Client: The target is large ribosomal subunit protein bL21: MHKMYAIIVTGGKQYKVEAGKSIFVEKLDVKAGDKVTFDKVVFVGGDDVKIGQPYVDGASVEATVEKQGKDKKVVTFKYKPKKHTHTKQGHRQPYTKLTVDKINA

The starting binder is a nanobody, numbered sequentially along its chain: DVQLVESGGGVVQPGGSLRLSCVASGYTGSFYYMGWYRQAPGKEREKVAHILRGGFTFYADSAKGRFTISRDESKNTVYLQMNSLRPEDTAAYYCRAITSRDKSDYWGQGTLVTVSS

Folding the sequences together gives this model.
Amino acid sequence: MHKMYAIIVTGGKQYKVEAGKSIFVEKLDVKAGDKVTFDKVVFVGGDDVKIGQPYVDGASVEATVEKQGKDKKVVTFKYKPKKHTHTKQGHRQPYTKLTVDKINA
Amino acid sequence: DVQLVESGGGVVQPGGSLRLSCVASGYTGSFYYMGWYRQAPGKEREKVAHILRGGFTFYADSAKGRFTISRDESKNTVYLQMNSLRPEDTAAYYCRAITSRDKSDYWGQGTLVTVSS
Repeated sequence: MHKMYAIIVTGGKQYKVEAGKSIFVEKLDVKAGDKVTFDKVVFVGGDDVKIGQPYVDGASVEATVEKQGKDKKVVTFKYKPKKHTHTKQGHRQPYTKLTVDKINA
Repeated sequence: DVQLVESGGGVVQPGGSLRLSCVASGYTGSFYYMGWYRQAPGKEREKVAHILRGGFTFYADSAKGRFTISRDESKNTVYLQMNSLRPEDTAAYYCRAITSRDKSDYWGQGTLVTVSS
């Protein structure tokens, strides 16, 4: 019985993906409803394993763009009212939400 | 030569816990994949869990919620914490490791776990 997952690289980061599940990746230049294919697959796992050097030949992951978005702005809890400082980096991270449609391995 | 040596097996009552260790020797590089497999008498070997460099983990359904895999990168060591053990967990447990550089695939000799009421 094979439960399959893969590890992909996009935007310089690695993501664990499974068919039917959503992931949040570094923003891609895409629109909601677009299909994307990731061919930088470093690992395919299940009962059998495939490890890329650096990528698994012939493997890809197909996904559908759900939306573009940004995380809530991260606000430091140590804000200092008498001067405006960022003692802890605060930022809103743009992301692309994807639904993983299929892992081809 | 690379050798994987398992330890931590033994006899335990149902509901008990054991922690298995697997130490890799004879290799100074890193392992991409480290995992635990088991084989009960008369059964085929099955995967229990694995952990990748970077911390991604996988658990077989029989292990989820009871077993935890972890690794110490500095010592080329992988662990399996087994909690809430059942008689069905009785098996020889084998370590597997696959090197990062050339993807060489190694297996340990096994350590026996017996869960007996």

How does it sit?

Consultant: Its Tyr32, Tyr33, His50, Leu52 and Ile98 cover a hydrophobic patch formed by the target's Phe43, Val49 and Ile51. CDR2 also meets target Tyr5, Ile7, Gln14 and Lys16, while framework Lys47 hydrogen-bonds to the backbone of target Gly46. All structures and binding effects here are computed, not measured. Each variant is compared with the parent, the best design so far.

Client: Would Y33W/L52Y/F56L leave binding unaffected?

Consultant: No, predicted binding drops sharply. In the parent, Tyr33 in CDR1 and Leu52 in CDR2 flank target Phe43, and Phe56 lies against target Ile7, Gln14 and Lys16. Larger rings may crowd Phe43, but the variant has no reliable pose, and the replacements cannot be judged separately.

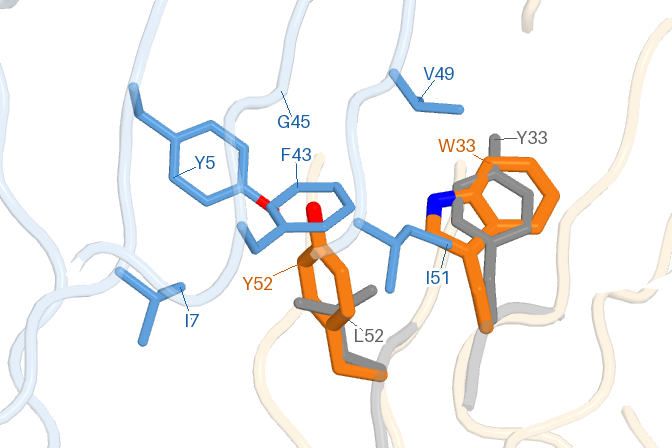
L52Y and Y33W overlaid on the parent's pose near target Phe43 and Val49, with old side chains gray, new ones orange and target residues blue. Only one of the repeated predictions is pictured each time, with dashes for its possible hydrogen bonds; the text follows the consensus of the predictions, so the two can differ.

Client: What does I98V do to affinity?

Consultant: It lowers predicted affinity. Ile98 in CDR3 rests on target Ile51. Valine is one carbon shorter and may fill that space less well, though its placement is uncertain.

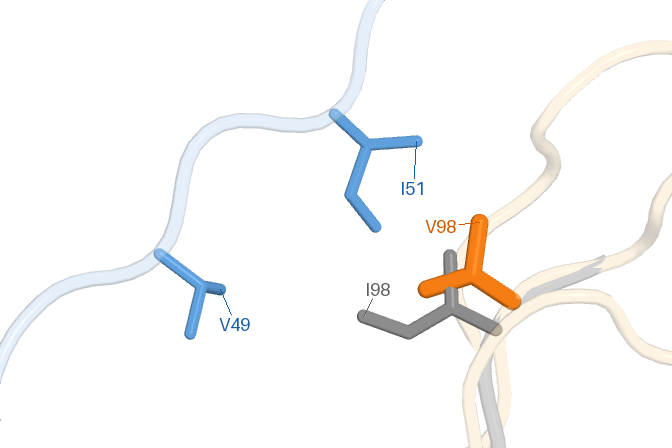
I98V beside target Val49 and Ile51.

Client: Should we expect Y32F/F56M/R96L to improve the binder?

Consultant: No, expect a steep decline. Tyr32, which lies on target Phe43 and Ile51, loses its hydroxyl, and position 56 loses its ring. Arg96 in CDR3 only grazes target Val49. Without a dependable pose, the cause stays open.

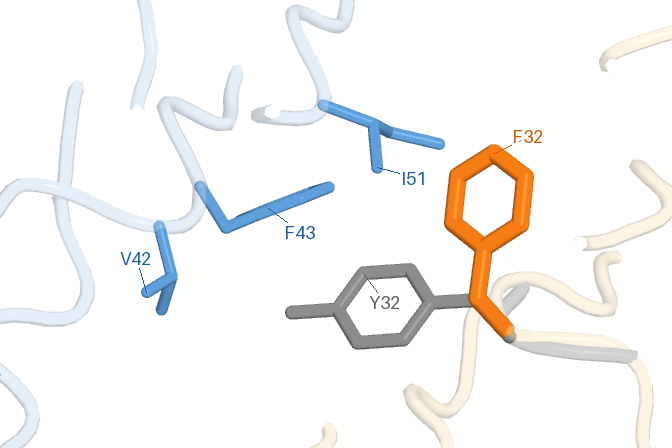
Y32F overlaid on the parent's pose near target Phe43 and Ile51.

Client: Would binding stay the same with Y33W/L52I/I98V?

Consultant: No, modelled binding falls a long way. All three reshape side chains on the hydrophobic patch, and no clear pose emerges. Staying hydrophobic seems insufficient there; shape probably matters too.

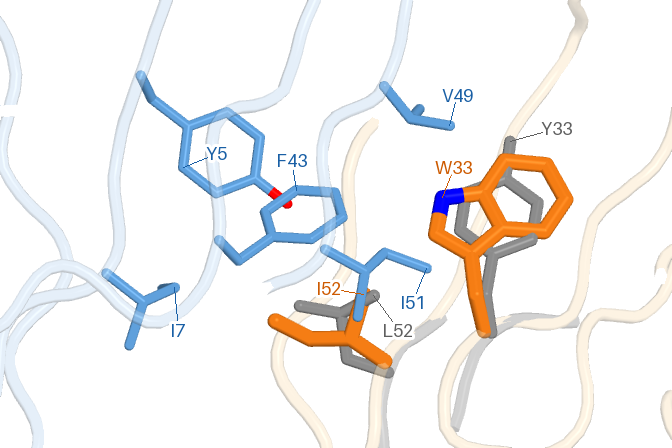
Y33W and L52I overlaid on the parent's pose around target Phe43, Val49 and Ile51.

Client: How does Y33S affect affinity?

Consultant: Predicted affinity is much lower. Serine keeps a hydroxyl but lacks the ring that covers target Phe43 and Val49. The new pose is unresolved, but that ring is likely an important packing surface.

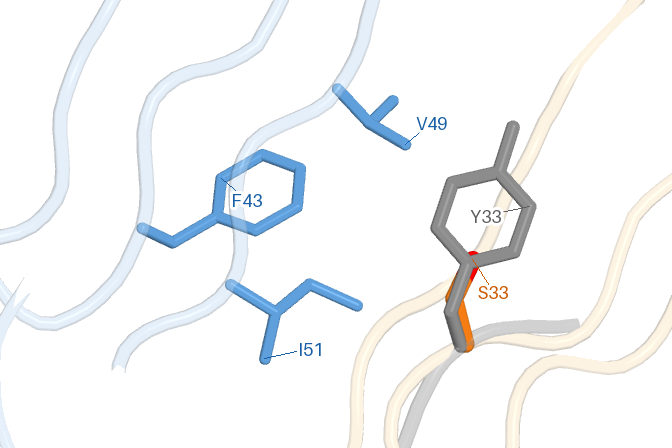
Y33S overlaid on the parent's pose near target Phe43 and Val49.

Client: If we introduce F56Y, should binding improve?

Consultant: No, expect a decline. It adds only a hydroxyl to the ring beside target Ile7, Gln14 and Lys16. That group might lack a good partner, but there is no trustworthy pose to explain the loss.

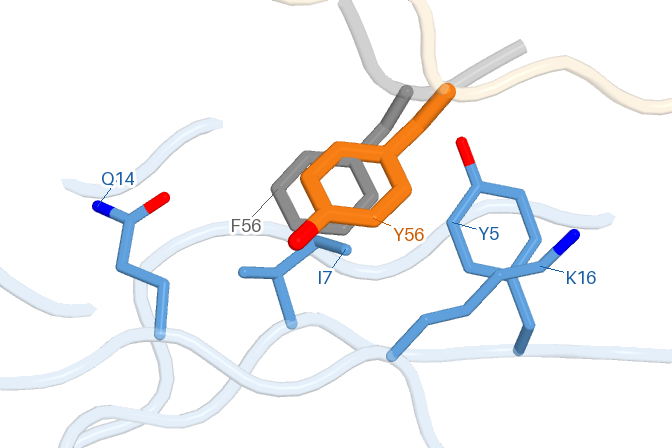
F56Y among target Ile7, Gln14 and Lys16.

Client: Is binding indifferent to Y32V/Y33V/L52V?

Consultant: No, it is predicted to weaken greatly. All three parent residues touch target Phe43. Short, branched valines probably leave that ring poorly covered, although their own contacts are uncertain.

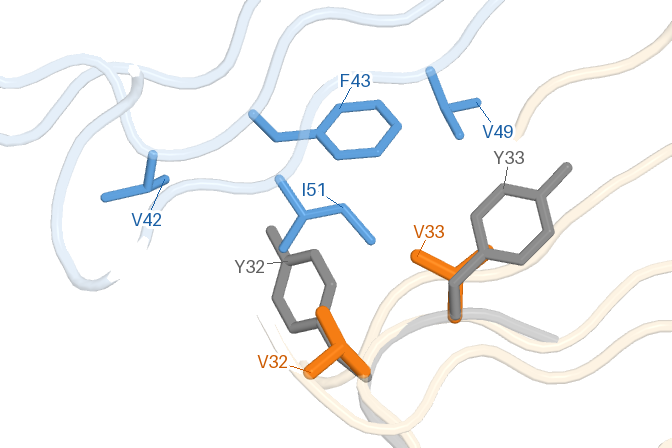
Y33V and Y32V overlaid on the parent's pose near target Phe43, Val49 and Ile51.

Client: What does R96N/I98L/R101F do?

Consultant: It cuts computed affinity heavily. CDR3 loses two positive charges, and the side chain on target Ile51 changes its branching. Arg101 has no lasting target contact and Arg96 hardly any, so the old contacts explain little, and the new ones are unresolved.

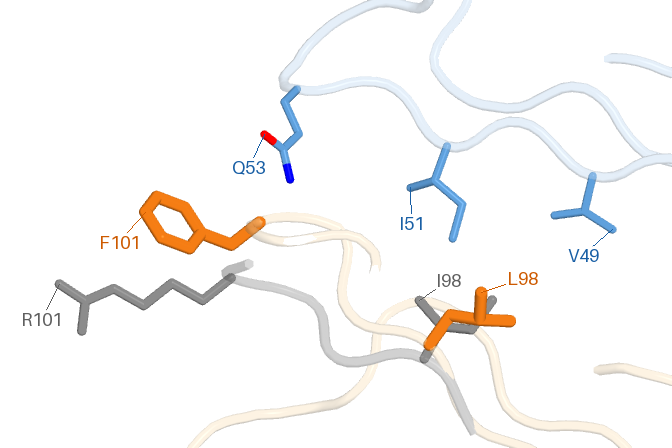
R101F and I98L with target Val49, Ile51 and Gln53.

Client: Should L52Y/T57D/K103N help?

Consultant: No, expect a large decline. Leu52 meets target Phe43, Thr57 makes a backbone hydrogen bond with target Lys16, and Lys103 in CDR3 lies along target Ile51 and Gln53. With three sites altered and no settled pose, no single culprit stands out.

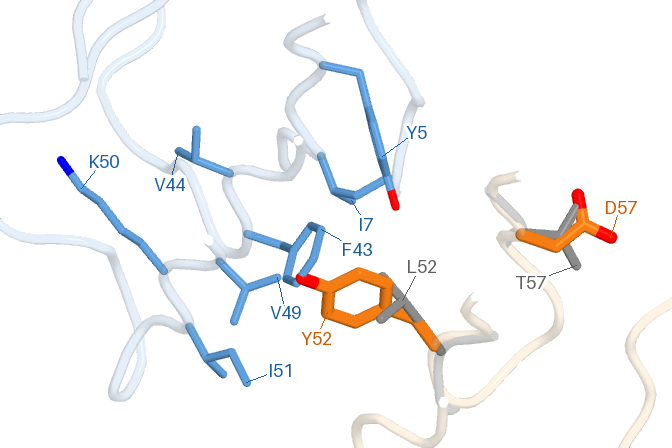
L52Y and T57D overlaid on the parent's pose, with target Tyr5, Ile7 and Phe43.

Client: Would F58D leave binding unchanged?

Consultant: No, predicted binding rises. Phe58 in CDR2 simply leans on target Tyr5. Aspartate keeps that contact, and also touches and hydrogen-bonds to target His2. The binder's Lys47 and Tyr59 gain backbone hydrogen bonds with His2 as well. A small polar side chain apparently lets the target's N-terminal loop settle against the binder. This variant becomes the parent.

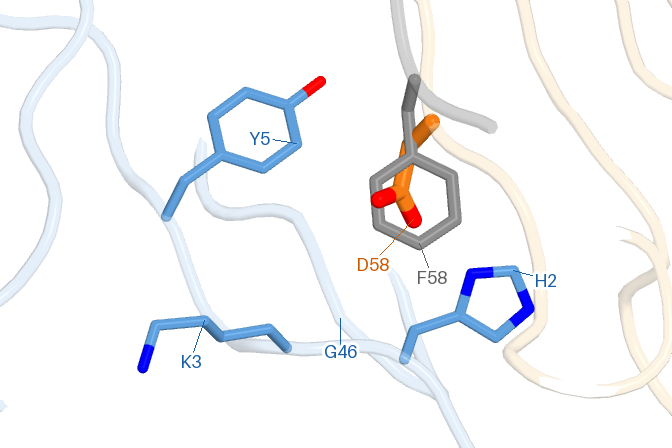
F58D near target His2, Lys3 and Tyr5.

Client: What happens to affinity with Y33R?

Consultant: It falls steeply in the predictions. In this parent, Tyr33 touches target Phe43, Val49 and Ile51. Arginine has no convincing pose; like serine, it presumably cannot replace tyrosine's fit on this nonpolar surface, and its charge would be costly to bury.

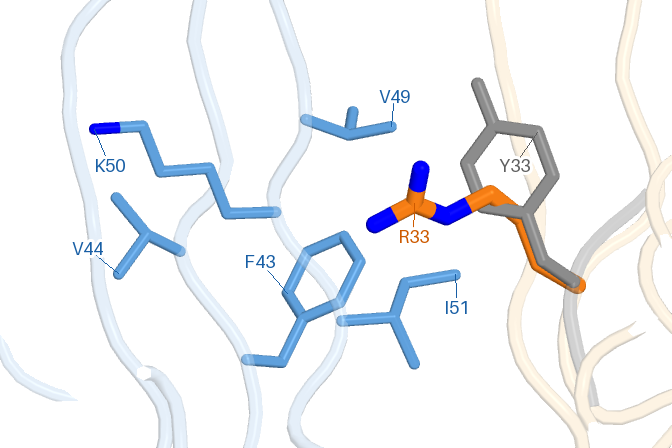
Y33R overlaid on the parent's pose near target Phe43, Val49 and Ile51.

Client: Should we expect a gain from Y32E?

Consultant: No, expect a large loss. An acid replaces the ring on target Phe43 and Ile51, neither of which offers a compensating charge. Lost packing is a plausible cause, though the pose is uncertain.

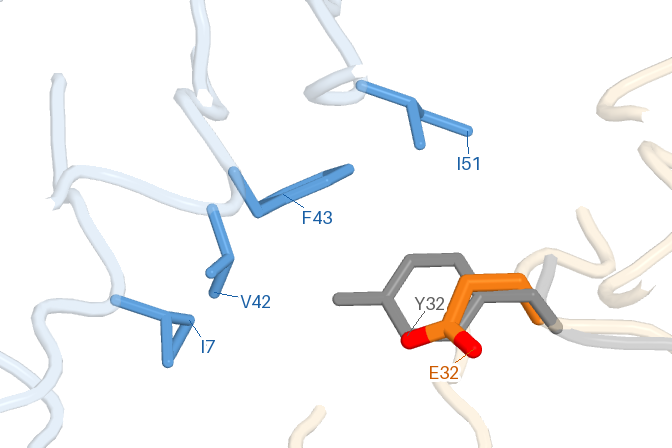
Y32E beside target Phe43 and Ile51.

Client: Would R96L/I98V/K103L make no difference?

Consultant: Predicted binding actually drops far below the parent's. CDR3 becomes more hydrophobic around target Val49, Ile51 and Gln53, yet finds no reliable placement. I98V is unfavorable alone and may contribute, but the other replacements' shares are unknown.

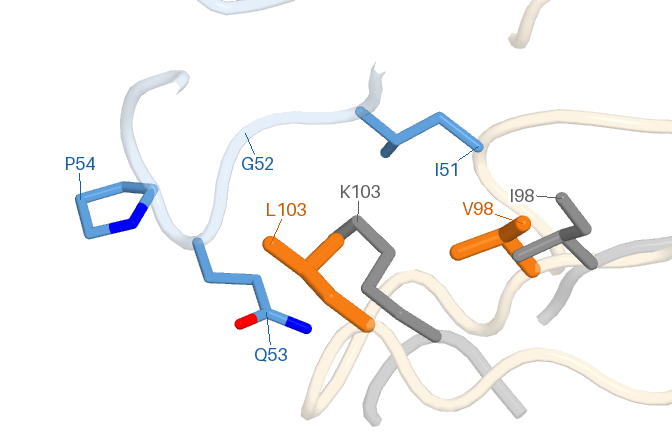
K103L and I98V near target Ile51 and Gln53.

Client: What does D58F/K103L/S104T do to affinity?

Consultant: It lowers modelled affinity. Leu103 still touches target Ile51 and Gln53, and position 104 makes no steady contact either way. Phe58 keeps target Tyr5, but positions 47, 58 and 59 lose their hydrogen bonds with target His2, and binder Lys64 sits near the like-charged target Lys3. Undoing F58D is the likeliest cause, though it is not isolated here.

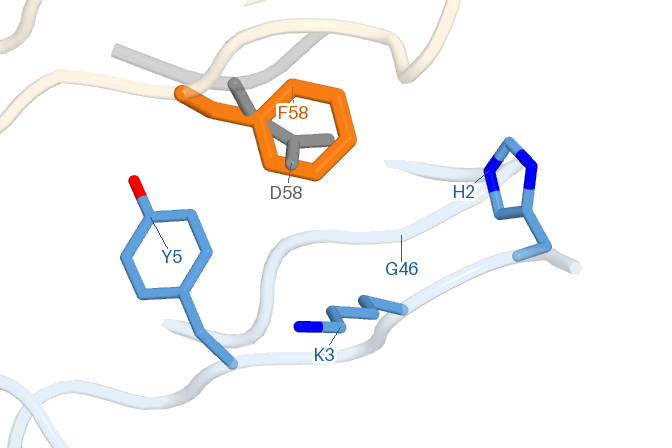
D58F near target His2, Lys3 and Tyr5.

Client: If we introduce F56W, should the binder improve?

Consultant: Yes, improvement is expected. In this parent, Phe56 touches target Ile7 and Lys16; tryptophan touches Ile7 and Gln14. Its broader ring may fit that surface better, although tyrosine's earlier decline suggests added size alone is not enough. Trp56 joins Asp58 in the parent.

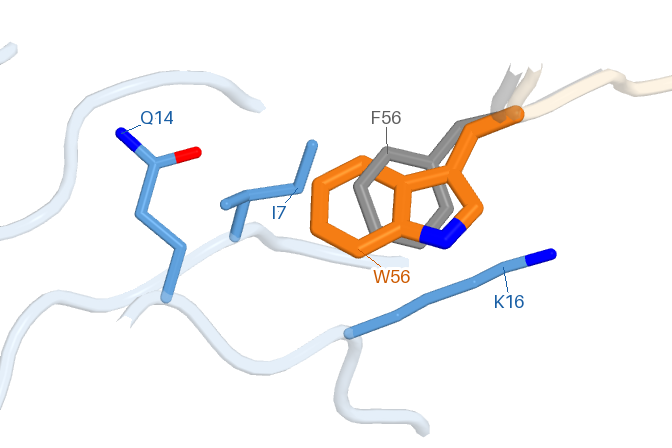
F56W among target Ile7, Gln14 and Lys16.

Client: Would binding hold steady with L52I/W56F/I98L?

Consultant: No, computed binding drops. Ile52 keeps target Phe43 and adds Ile7, Phe56 returns from Gln14 to Lys16, and Leu98 stays on Ile51. Binder Arg101 gains a backbone hydrogen bond with target Gln53, but Tyr33 and Lys103 lose target Ile51, and Lys47 loses target Val49. Giving up tryptophan and loosening the packing could both contribute.

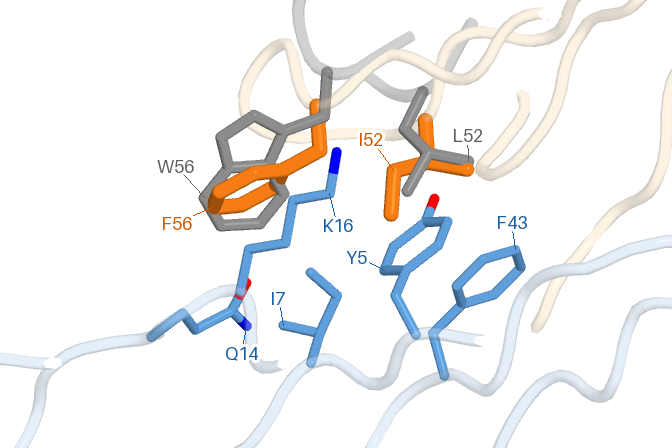
W56F and L52I with target Ile7, Gln14, Lys16 and Phe43.

Client: What does R53K/W56D/K103Q do to affinity?

Consultant: It raises predicted affinity. Asp56 gives up tryptophan's contacts with target Ile7 and Gln14, but meets Tyr5 and Lys16, forming a hydrogen bond with the first and a salt bridge with the second. Gln103 retains the packing on target Ile51 and Gln53, and its amide adds hydrogen bonds to Gln53 and the Gly52 backbone. The binder's position 53 has no stable contact before or after, and Tyr33 loses target Ile51. The new polar pairings probably outweigh the lost packing, but no replacement can take sole credit. All three are kept.

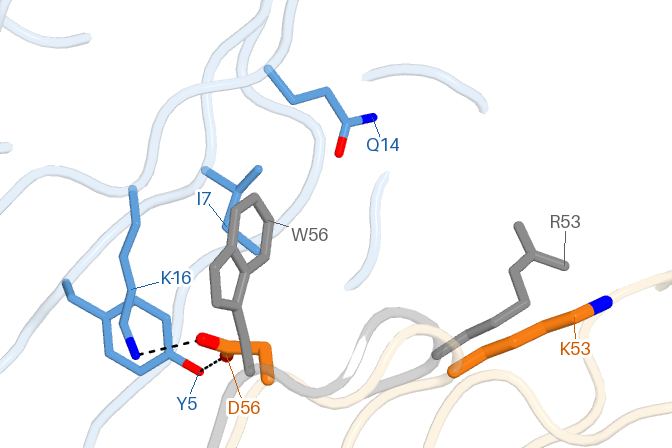
W56D and R53K with target Tyr5, Ile7, Gln14 and Lys16.

Client: Which design is best overall?

Consultant: That last variant, which carries R53K/F56D/F58D/K103Q relative to the start: DVQLVESGGGVVQPGGSLRLSCVASGYTGSFYYMGWYRQAPGKEREKVAHILKGGDTDYADSAKGRFTISRDESKNTVYLQMNSLRPEDTAAYYCRAITSRDQSDYWGQGTLVTVSS

It is predicted to bind far better than the starting design, with a confidently modelled interface. Its framework Ala60 and Asp61 also make backbone hydrogen bonds with target His2 and Met1, respectively.

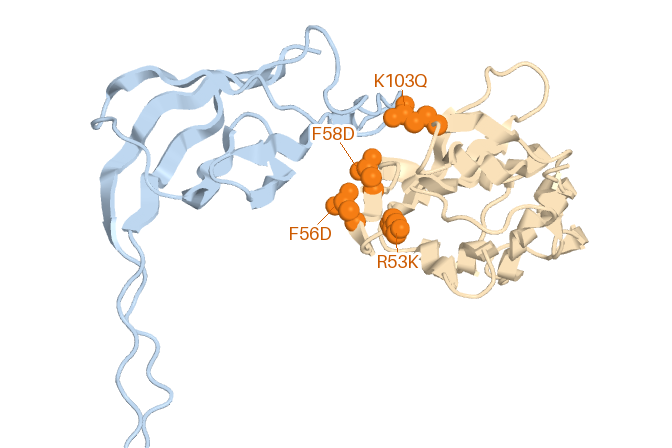
The final complex, with the target pale blue, the binder pale orange and side chains that differ from the start as orange spheres.

Client: So what does this target want from a binder?

Consultant: The predictions favor a preserved hydrophobic center with matched polar partners around it. Keep the binder's Tyr32, Tyr33, Leu52 and Ile98 over target Phe43, Val49 and Ile51, and His50 against target Tyr5 and Phe43. Around them, the predictions favor aspartate at 58 for target His2 and, as tested together, aspartate at 56 for target Tyr5 and Lys16 and glutamine at 103 for target Gly52 and Gln53. Tryptophan is an alternative at 56, whereas tyrosine is disfavored. Avoid trading the CDR1 tyrosines for small or charged residues, shortening Ile98, or restoring phenylalanine at 58.